# Reshaping a Minibinder Interface on a ChrR-like Cupin Domain

The starting design was a 70-residue minibinder modelled against a ChrR-like cupin domain-containing protein.

Target sequence: MDRLTMLDSAEIDRLPWWPVPGCPGVAAKDLWSAGDQHDALISYRPGCCTPGRPHLTAHQHIWVVAGSAMIAGRTAAAGSYLHVPPRTAHPITAGPQGCLLLQIHRPLPHGGEHPPTLG

Starting binder sequence: MSELEEFLRKRARRAGYEGLDEDKWVVKIDKNGNLVLYDKNGDPIAMIPKEMMSKKQKKEAKKLYPSINQ

Co-folded model of the target and the binder:
């Protein structure tokens, strides 16, 4: 049974930033993992980008914590949410103040089995 | 497989490299002392900066992995 994990802002500030190879100005801060599941903050300096390579088996959930970004051809300000299904490209370019994203990485089988919700 | 290499491989998979000739991925120490995972084309796909490794981890890495310019 997994236990509750809580990190306050001071604890998060002390975690290291890991550079993203091939993406200057982009870094990741690991918050939590269990097996292949992973939660991270991704920091982009202004105008920096990641290619958003499709994930073969994983869903990602992305929350814009601060700043803004162009994601999948749309501008997303702080407070925006994005769900990325498997095999879906999602290039990201940070806006003029940069951005901070919460990325939630979840490998299958979670994403495709829920019944549709009418609404 | 070492813990450092497992960490690198997991990071590469999360970056979208999952299933892309993973058996051809190789770990090397770059010119700055970083531990880097390279794909089959020689492109870097994950990295552990030298500052993020302990003294023990650096020593183990030097035993296990070649330098890129050797």
């Amino acid at each position: 049974m997994d236990r509750l994990t809580m990190l306050d802002s001071a604890e998060i500030d002390r975690l290291p930033w890991w550079p993203v190879p091939g993406c200057p100005g982009v870094a990741a801060k690991d918050l939590w993992s269990a097996g292949d599941q992973h939660d991270a903050l991704i920091s982009y300096r202004p105008g920096c980008c990641t290619p958003g390579r499709p994930h073969l088996t994983a869903h990602q959930h992305i929350w814009v914590v601060a700043g803004s970004a162009m994601i999948a051809g749309r501008t997303a300000a702080a407070g925006s949410y994005l769900h990325v299904p498997p095999r879906t490209a999602h290039p990201i370019t940070a806006g003029p103040q940069g951005c901070l994203l919460l990325q939630i990485h979840r490998p299958l089988p979670h994403g495709g089995e829920h019944p549709p919700t009418l609404g | 497989m070492s813990e450092l290499e497992e960490f690198l491989r997991k990071r590469a998979r999360r970056a979208g490299y999952e299933g892309l000739d993973e058996d051809k991925w190789v770990v090397k120490i770059d010119k700055n002392g970083n531990l880097v995972l390279y794909d089959k084309n020689g492109d870097p796909i994950a990295m552990i900066p030298k500052e993020m490794m302990s003294k023990k981890q650096k020593k183990e890495a030097k035993k296990l992995y070649p330098s890129i310019n050797q």

The binder faced the target with its first helix, its third strand and nearby loops. Its Phe7, Arg11, Ile48, Pro49 and Met52 gathered around Trp18 in a target loop, and Arg11 also formed a salt bridge with target Asp30. Binder Arg14, Tyr17 and Glu18 extended the interface to target His38, Arg53, His55, Leu56 and His105.

All structures and effects here were computed, not measured, with each outcome resting on how a predicted interface was rated. Each round mutated the parent, the best binder design up to that point.

## Round 1: Ile45Gln

Ile45, in the binder's third strand, only grazed target Pro21. With glutamine in its place, predicted affinity was lower. The variant could not be placed reliably on the target, and so faint an original contact did little to explain the loss.

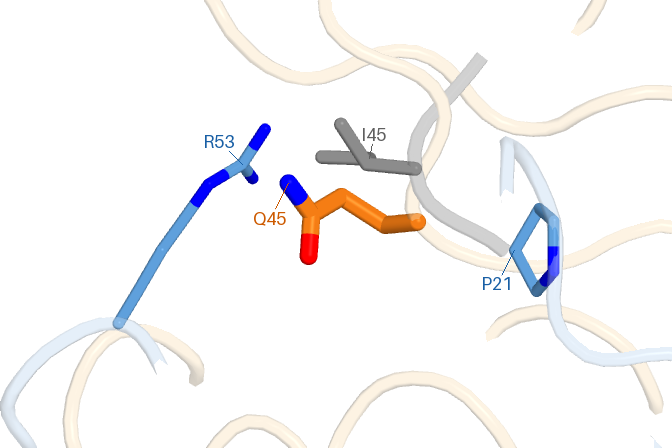
Ile45Gln near target Pro21 and Arg53, with the old side chain in gray, the new one in orange and target residues in blue. The close-ups each come from a single predicted structure, whose polar contacts are dashed; some don't hold up in repeat predictions, and the text doesn't count them.

## Round 2: Arg14Glu+Glu18Asp+Met52Asn

In the parent, Arg14 hydrogen-bonded to target His38 and packed against His38 and His105, Glu18 touched target Leu56, and Met52 lay against target Pro16 and Trp18. The three mutations together lowered predicted affinity. No dependable pose emerged; either the charge reversal or the loss of methionine's nonpolar surface could have contributed.

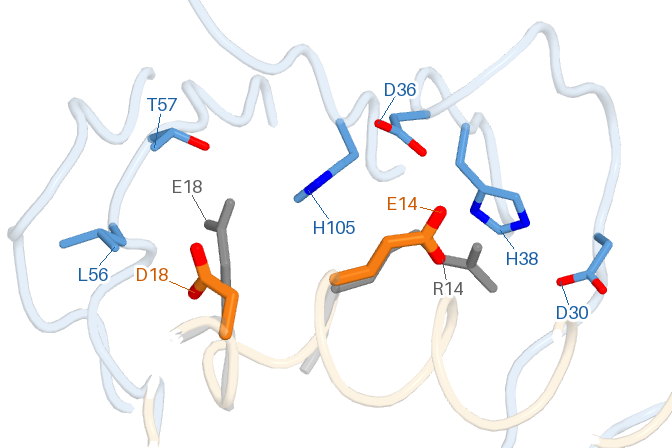
Arg14Glu and Glu18Asp, overlaid on the parent's pose, near target His38, Leu56 and His105.

## Round 3: Arg14Phe+Asn69Ala

Phenylalanine replaced the helix arginine beside target His38 and His105, while alanine replaced a loop asparagine with no consistent target contact. Predicted affinity fell, and the binding geometry became uncertain. Losing arginine's side-chain hydrogen bond was a plausible cause, although Asn69Ala could not be excluded.

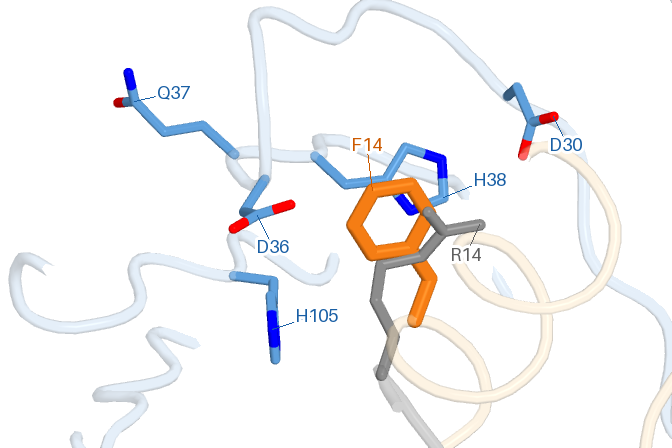
Arg14Phe beside target Asp36, His38 and His105.

## Round 4: Arg11His+Arg14Leu+Ile48Ala

Binder Arg11 and Ile48 both touched target Trp18, with Arg11 also pairing with target Asp30 and Arg14 bonding to target His38. This variant had lower predicted affinity than the parent. Its placement was unresolved, but the shorter side chains probably gave up both packing and polar interactions.

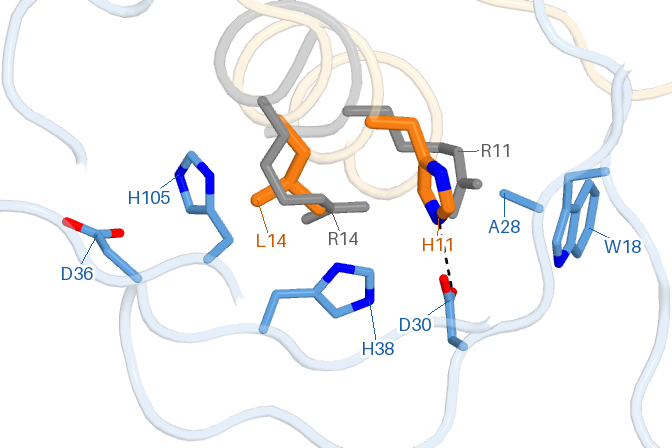
Arg14Leu and Arg11His with target Trp18, Asp30 and His38.

## Round 5: Lys10Thr+Ile48Met+Pro49Val

On the binder helix, Lys10 brushed target Gly35 and Asp36. Ile48 and Pro49 rested on target Trp18, and Pro49 also met target Pro19. Replacing all three gave lower predicted affinity and no trustworthy pose. Exchanging isoleucine and proline for more flexible residues may have loosened the packing around Trp18.

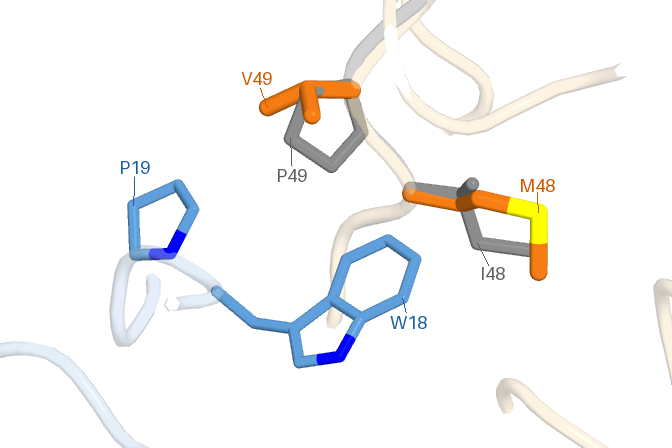
Pro49Val and Ile48Met beside target Trp18 and Pro19.

## Round 6: Arg11Met+Arg14Asp+Glu18Tyr

These mutations replaced the binder's partners for target Asp30 (Arg11), His38 (Arg14) and Leu56 (Glu18). Predicted affinity dropped. The new contacts could not be established, but removing two positive charges and adding an aspartate probably suited the acidic surface around target Asp30 and Asp36 poorly.

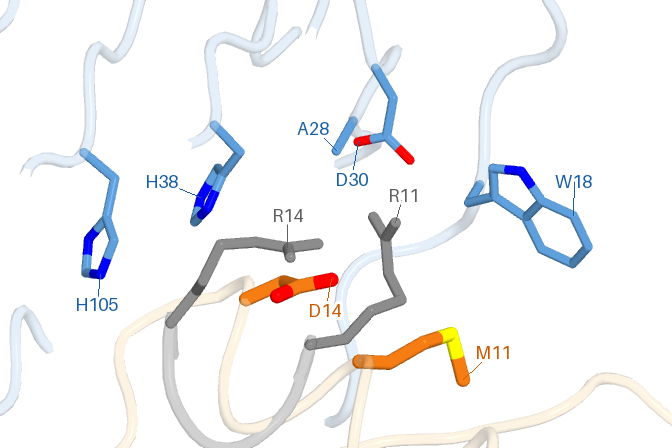
Arg14Asp and Arg11Met near target Trp18, Asp30 and His38.

## Round 7: Arg14Trp

Binder Arg14, which contacted target His38 and His105 and made a backbone hydrogen bond to target His55, was changed on its own to tryptophan. Predicted affinity was much higher, and the variant became the parent.

Trp14 packed against target Ser33, Asp36 and His38 and hydrogen-bonded to the backbone of target Gly35. Neighbouring binder Arg13 also gained contact with Asp36. The indole ring probably suited this site because it combines a broad, flat surface with an NH donor, which phenylalanine and leucine lack.

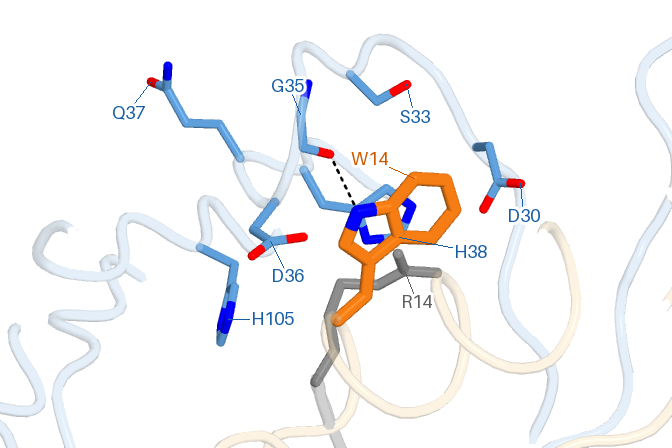
Arg14Trp among target Ser33, Gly35, Asp36 and His38.

## Round 8: Pro44Ile+Ile45Phe

Binder Pro44 sat against target Pro21, which Ile45 touched only lightly. Enlarging both residues left predicted affinity lower than in the new parent. Ile44 still reached Pro21, but Phe45 found no lasting partner, and binder Glu18 lost a hydrogen bond that the parent made to the backbone of target Thr57. The added bulk may have shifted the binder without improving its packing.

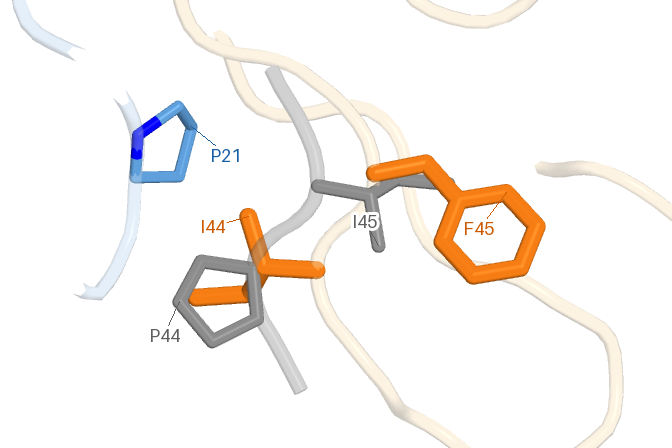
Pro44Ile and Ile45Phe next to target Pro21.

## Round 9: Phe7Asn+Gly16Pro+Ile48Leu

Binder Phe7 and Ile48 lay against target Trp18, and the backbone of loop residue Gly16 hydrogen-bonded to target Arg53. Predicted affinity was far lower after these mutations, with no reliable pose. Asparagine removed an aromatic surface and proline restricted a flexible backbone, so either could have disrupted the fit.

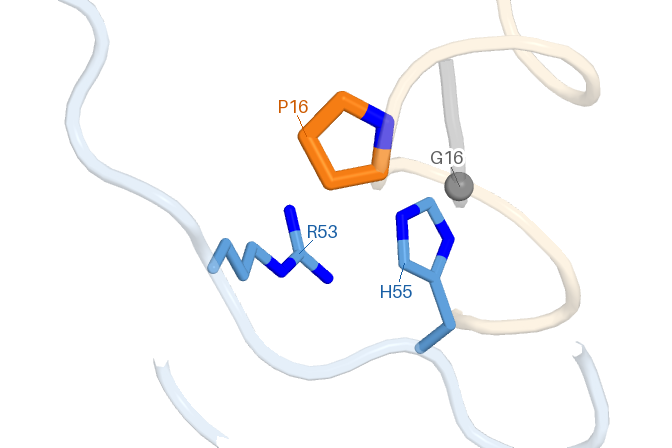
Gly16Pro near target Arg53 and His55.

## Round 10: Trp14Arg+Glu18Asp+Met52Tyr

The parent's Trp14 engaged target Ser33, Gly35, Asp36 and His38, its Glu18 met target Leu56 and Thr57, and its Met52 touched target Trp18. The combination lowered predicted affinity sharply and left the binder's position uncertain. Undoing the gain of round 7 was the likeliest cause, though the other mutations may have added to it.

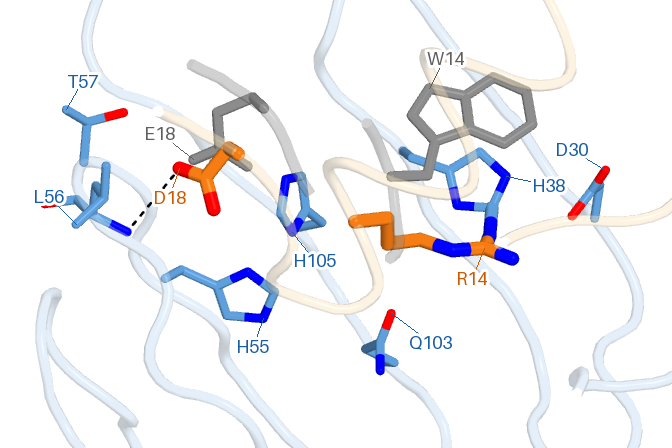
Trp14Arg and Glu18Asp with target His38, Leu56 and Thr57.

## Round 11: Ile45Leu+Ala46Gly+Met52Gln

Binder strand residues Ile45 and Ala46 skimmed target Pro21, while Met52 leaned on target Trp18. Much lower predicted affinity followed their replacement. No convincing complex was obtained; glycine may have destabilized the strand, and glutamine may have been too polar a partner for Trp18.

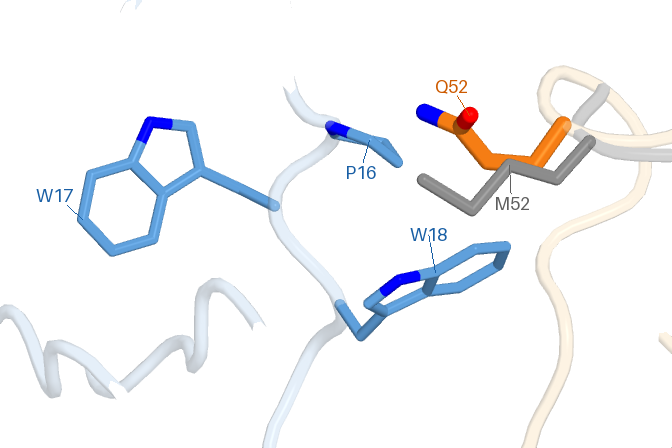
Met52Gln beside target Pro16, Trp17 and Trp18.

## Round 12: Met47Val

Met47, in the binder's third strand, packed against target Pro21. Valine left predicted affinity about the same, and the parent was retained. Val47 touched target Pro19 instead, apparently trading one nonpolar contact for another of similar value.

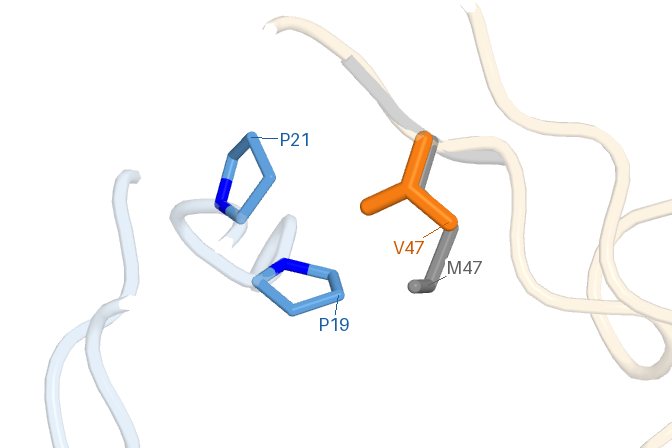
Met47Val with target Pro19 and Pro21.

## Round 13: Pro49Asn

The ring of binder Pro49, just beyond the third strand, contacted target Trp18 and Pro19. Predicted affinity was lower with asparagine. Asn49 kept the Pro19 contact but lost Trp18, suggesting that a polar amide could not replace the close fit of a proline ring against an aromatic one.

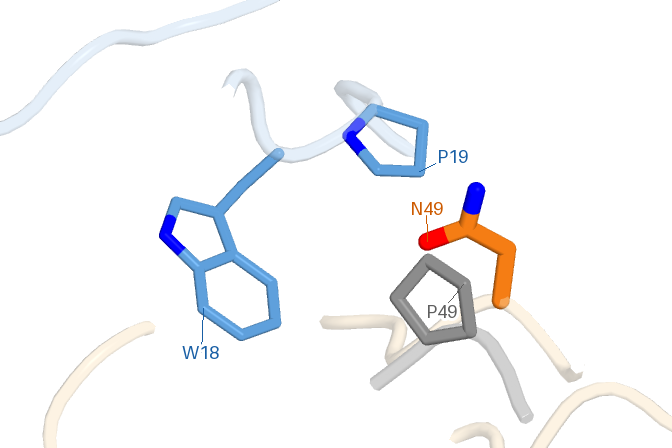
Pro49Asn beside target Trp18 and Pro19.

## Round 14: Arg13Tyr+Ile48Tyr

Tyrosines replaced helix residue Arg13, which touched target Asp36, and strand residue Ile48, which touched target Trp18. Predicted affinity rose, and both mutations were carried forward.

Each tyrosine kept its predecessor's partner, and binder Trp14 gained contact with target Asp30. The aromatic rings may have offered broader packing surfaces, but neither was tested alone, so the gain belonged to the pair.

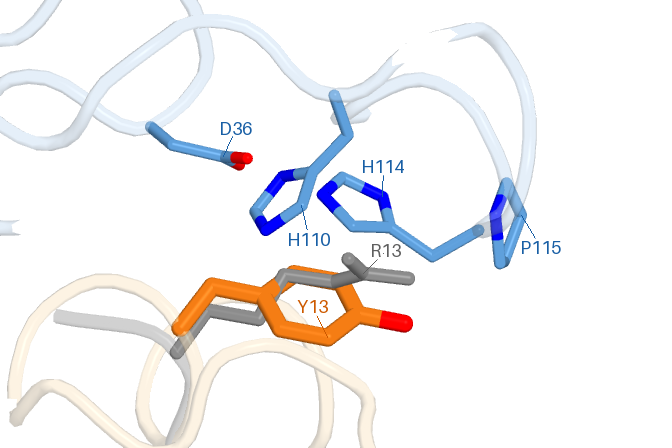
Arg13Tyr near target Asp36 and His114.

## Round 15: Glu18Asp+Leu20Gln+Met52Leu

Binder loop residues Glu18 and Leu20 both rested against target Leu56, and Glu18 also hydrogen-bonded to target Thr57. Met52 contacted target Pro16 and Trp18. The triple mutant had higher predicted affinity and became the parent.

Leu52 kept both contacts, whereas Asp18 only brushed Leu56, Gln20 had no steady partner, and binder Trp14 lost its contact with target Asp30. These contacts did not explain the gain. Leucine may have fitted better than flexible methionine, but its effect was not isolated.

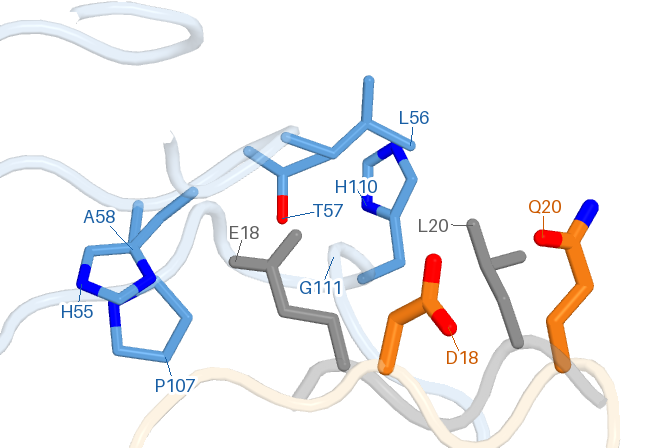
Glu18Asp and Leu20Gln near target Leu56 and Thr57.

## Round 16: Phe7Glu

Phe7 projected from the binder's first helix onto target Trp18. With glutamate there, predicted affinity fell steeply. Glu7 made no persistent target contact, and binder Trp14 left target Ser33, Gly35 and Asp36 for target His55 and His105. Phenylalanine therefore seemed both to cover Trp18 and to hold the helix where Trp14 could reach its site.

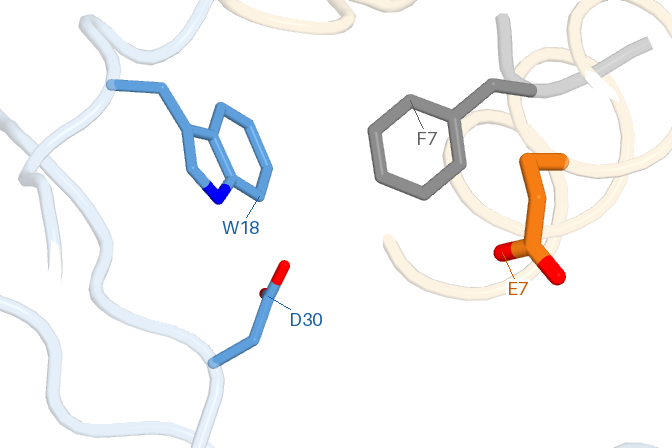
Phe7Glu with target Trp18 and Asp30.

## Round 17: Trp14Lys

Lysine replaced the binder tryptophan that lay against target Ser33, Asp36 and His38 and bonded to Gly35. The result was far lower predicted affinity, without a well-defined pose. Despite the nearby target aspartates, a flexible, positively charged chain appeared to be no substitute for the indole ring.

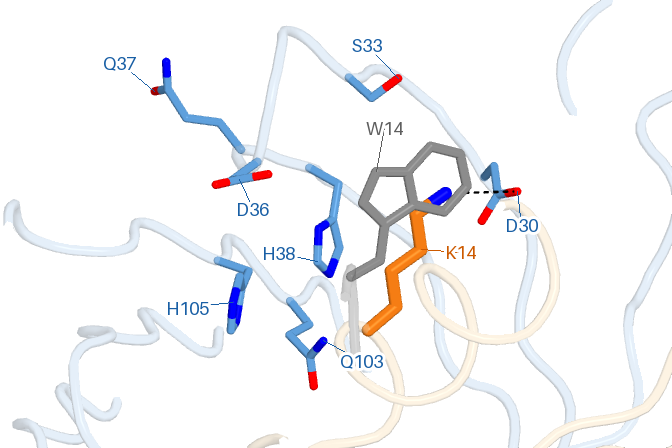
Trp14Lys among target Asp30, Ser33, Asp36 and His38.

## Round 18: Trp14Glu

The same tryptophan, with its contacts along target Ser33 to His38, was changed to glutamate. Predicted affinity was again much lower, and the binder could not be positioned with confidence. Glutamate probably lost the ring's packing and hydrogen bond while bringing an unfavorable charge near target Asp30 and Asp36.

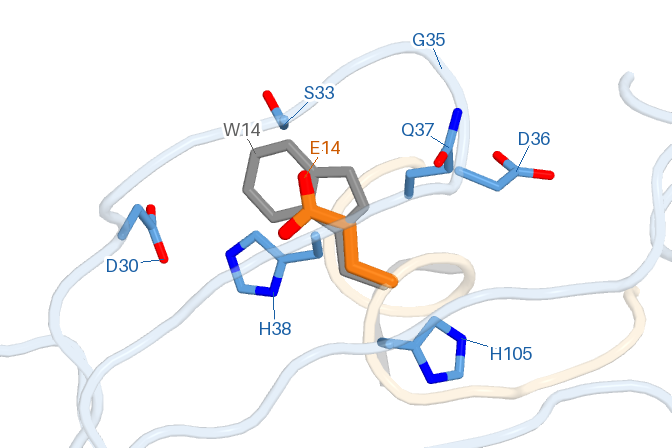
Trp14Glu, superimposed on the parent's pose, near target Asp30, Gly35, Asp36 and His38.

## The final design

The best design came from round 15 and carried Arg13Tyr+Arg14Trp+Glu18Asp+Leu20Gln+Ile48Tyr+Met52Leu. Its predicted affinity was far higher than that of the starting design, and its interface was modelled with confidence.

Final binder sequence: MSELEEFLRKRAYWAGYDGQDEDKWVVKIDKNGNLVLYDKNGDPIAMYPKELMSKKQKKEAKKLYPSINQ

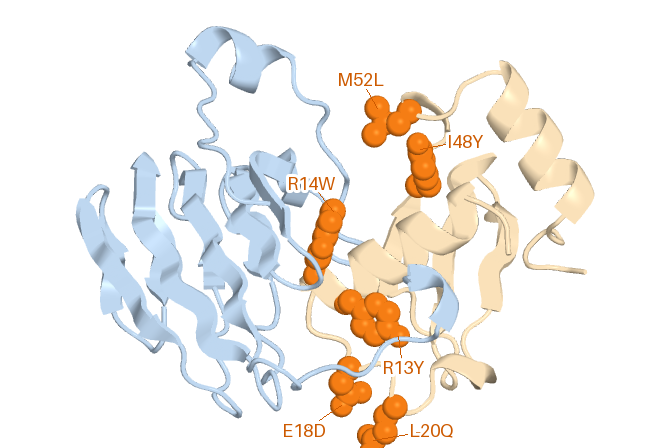
The final complex, with the target in pale blue, the binder in pale orange and side chains that differ from the start as orange spheres.

## What the target wants from a binder

Above all, the predictions favored tryptophan at binder position 14, packed against target Ser33, Asp36 and His38 and hydrogen-bonded to the Gly35 backbone. They also favored aromatic and nonpolar side chains around target Trp18, supplied by binder Phe7, Tyr48, Pro49 and Leu52. Single mutations supported Phe7 and Pro49. Tyr48 and Leu52 were supported only in combinations, as was Tyr13, which finally rested on target His114.

Binder Arg11 joined the Trp18 cluster and paired with target Asp30, suggesting a need for a long, positive side chain, although it was never changed alone. Binder Pro44 and Met47 met target Pro21 and Pro19, with valine tolerated at position 47, while Tyr17 and the Ala15 backbone engaged target Arg53. The hydrogen bonds from binder position 18 to target Thr57 appeared dispensable.

The predictions argued against charged residues in place of binder Trp14, glutamate at position 7, asparagine at 49 and glutamine at 45. Overall, they favored a binder that kept target Trp18 well covered while seating its own tryptophan beside target His38.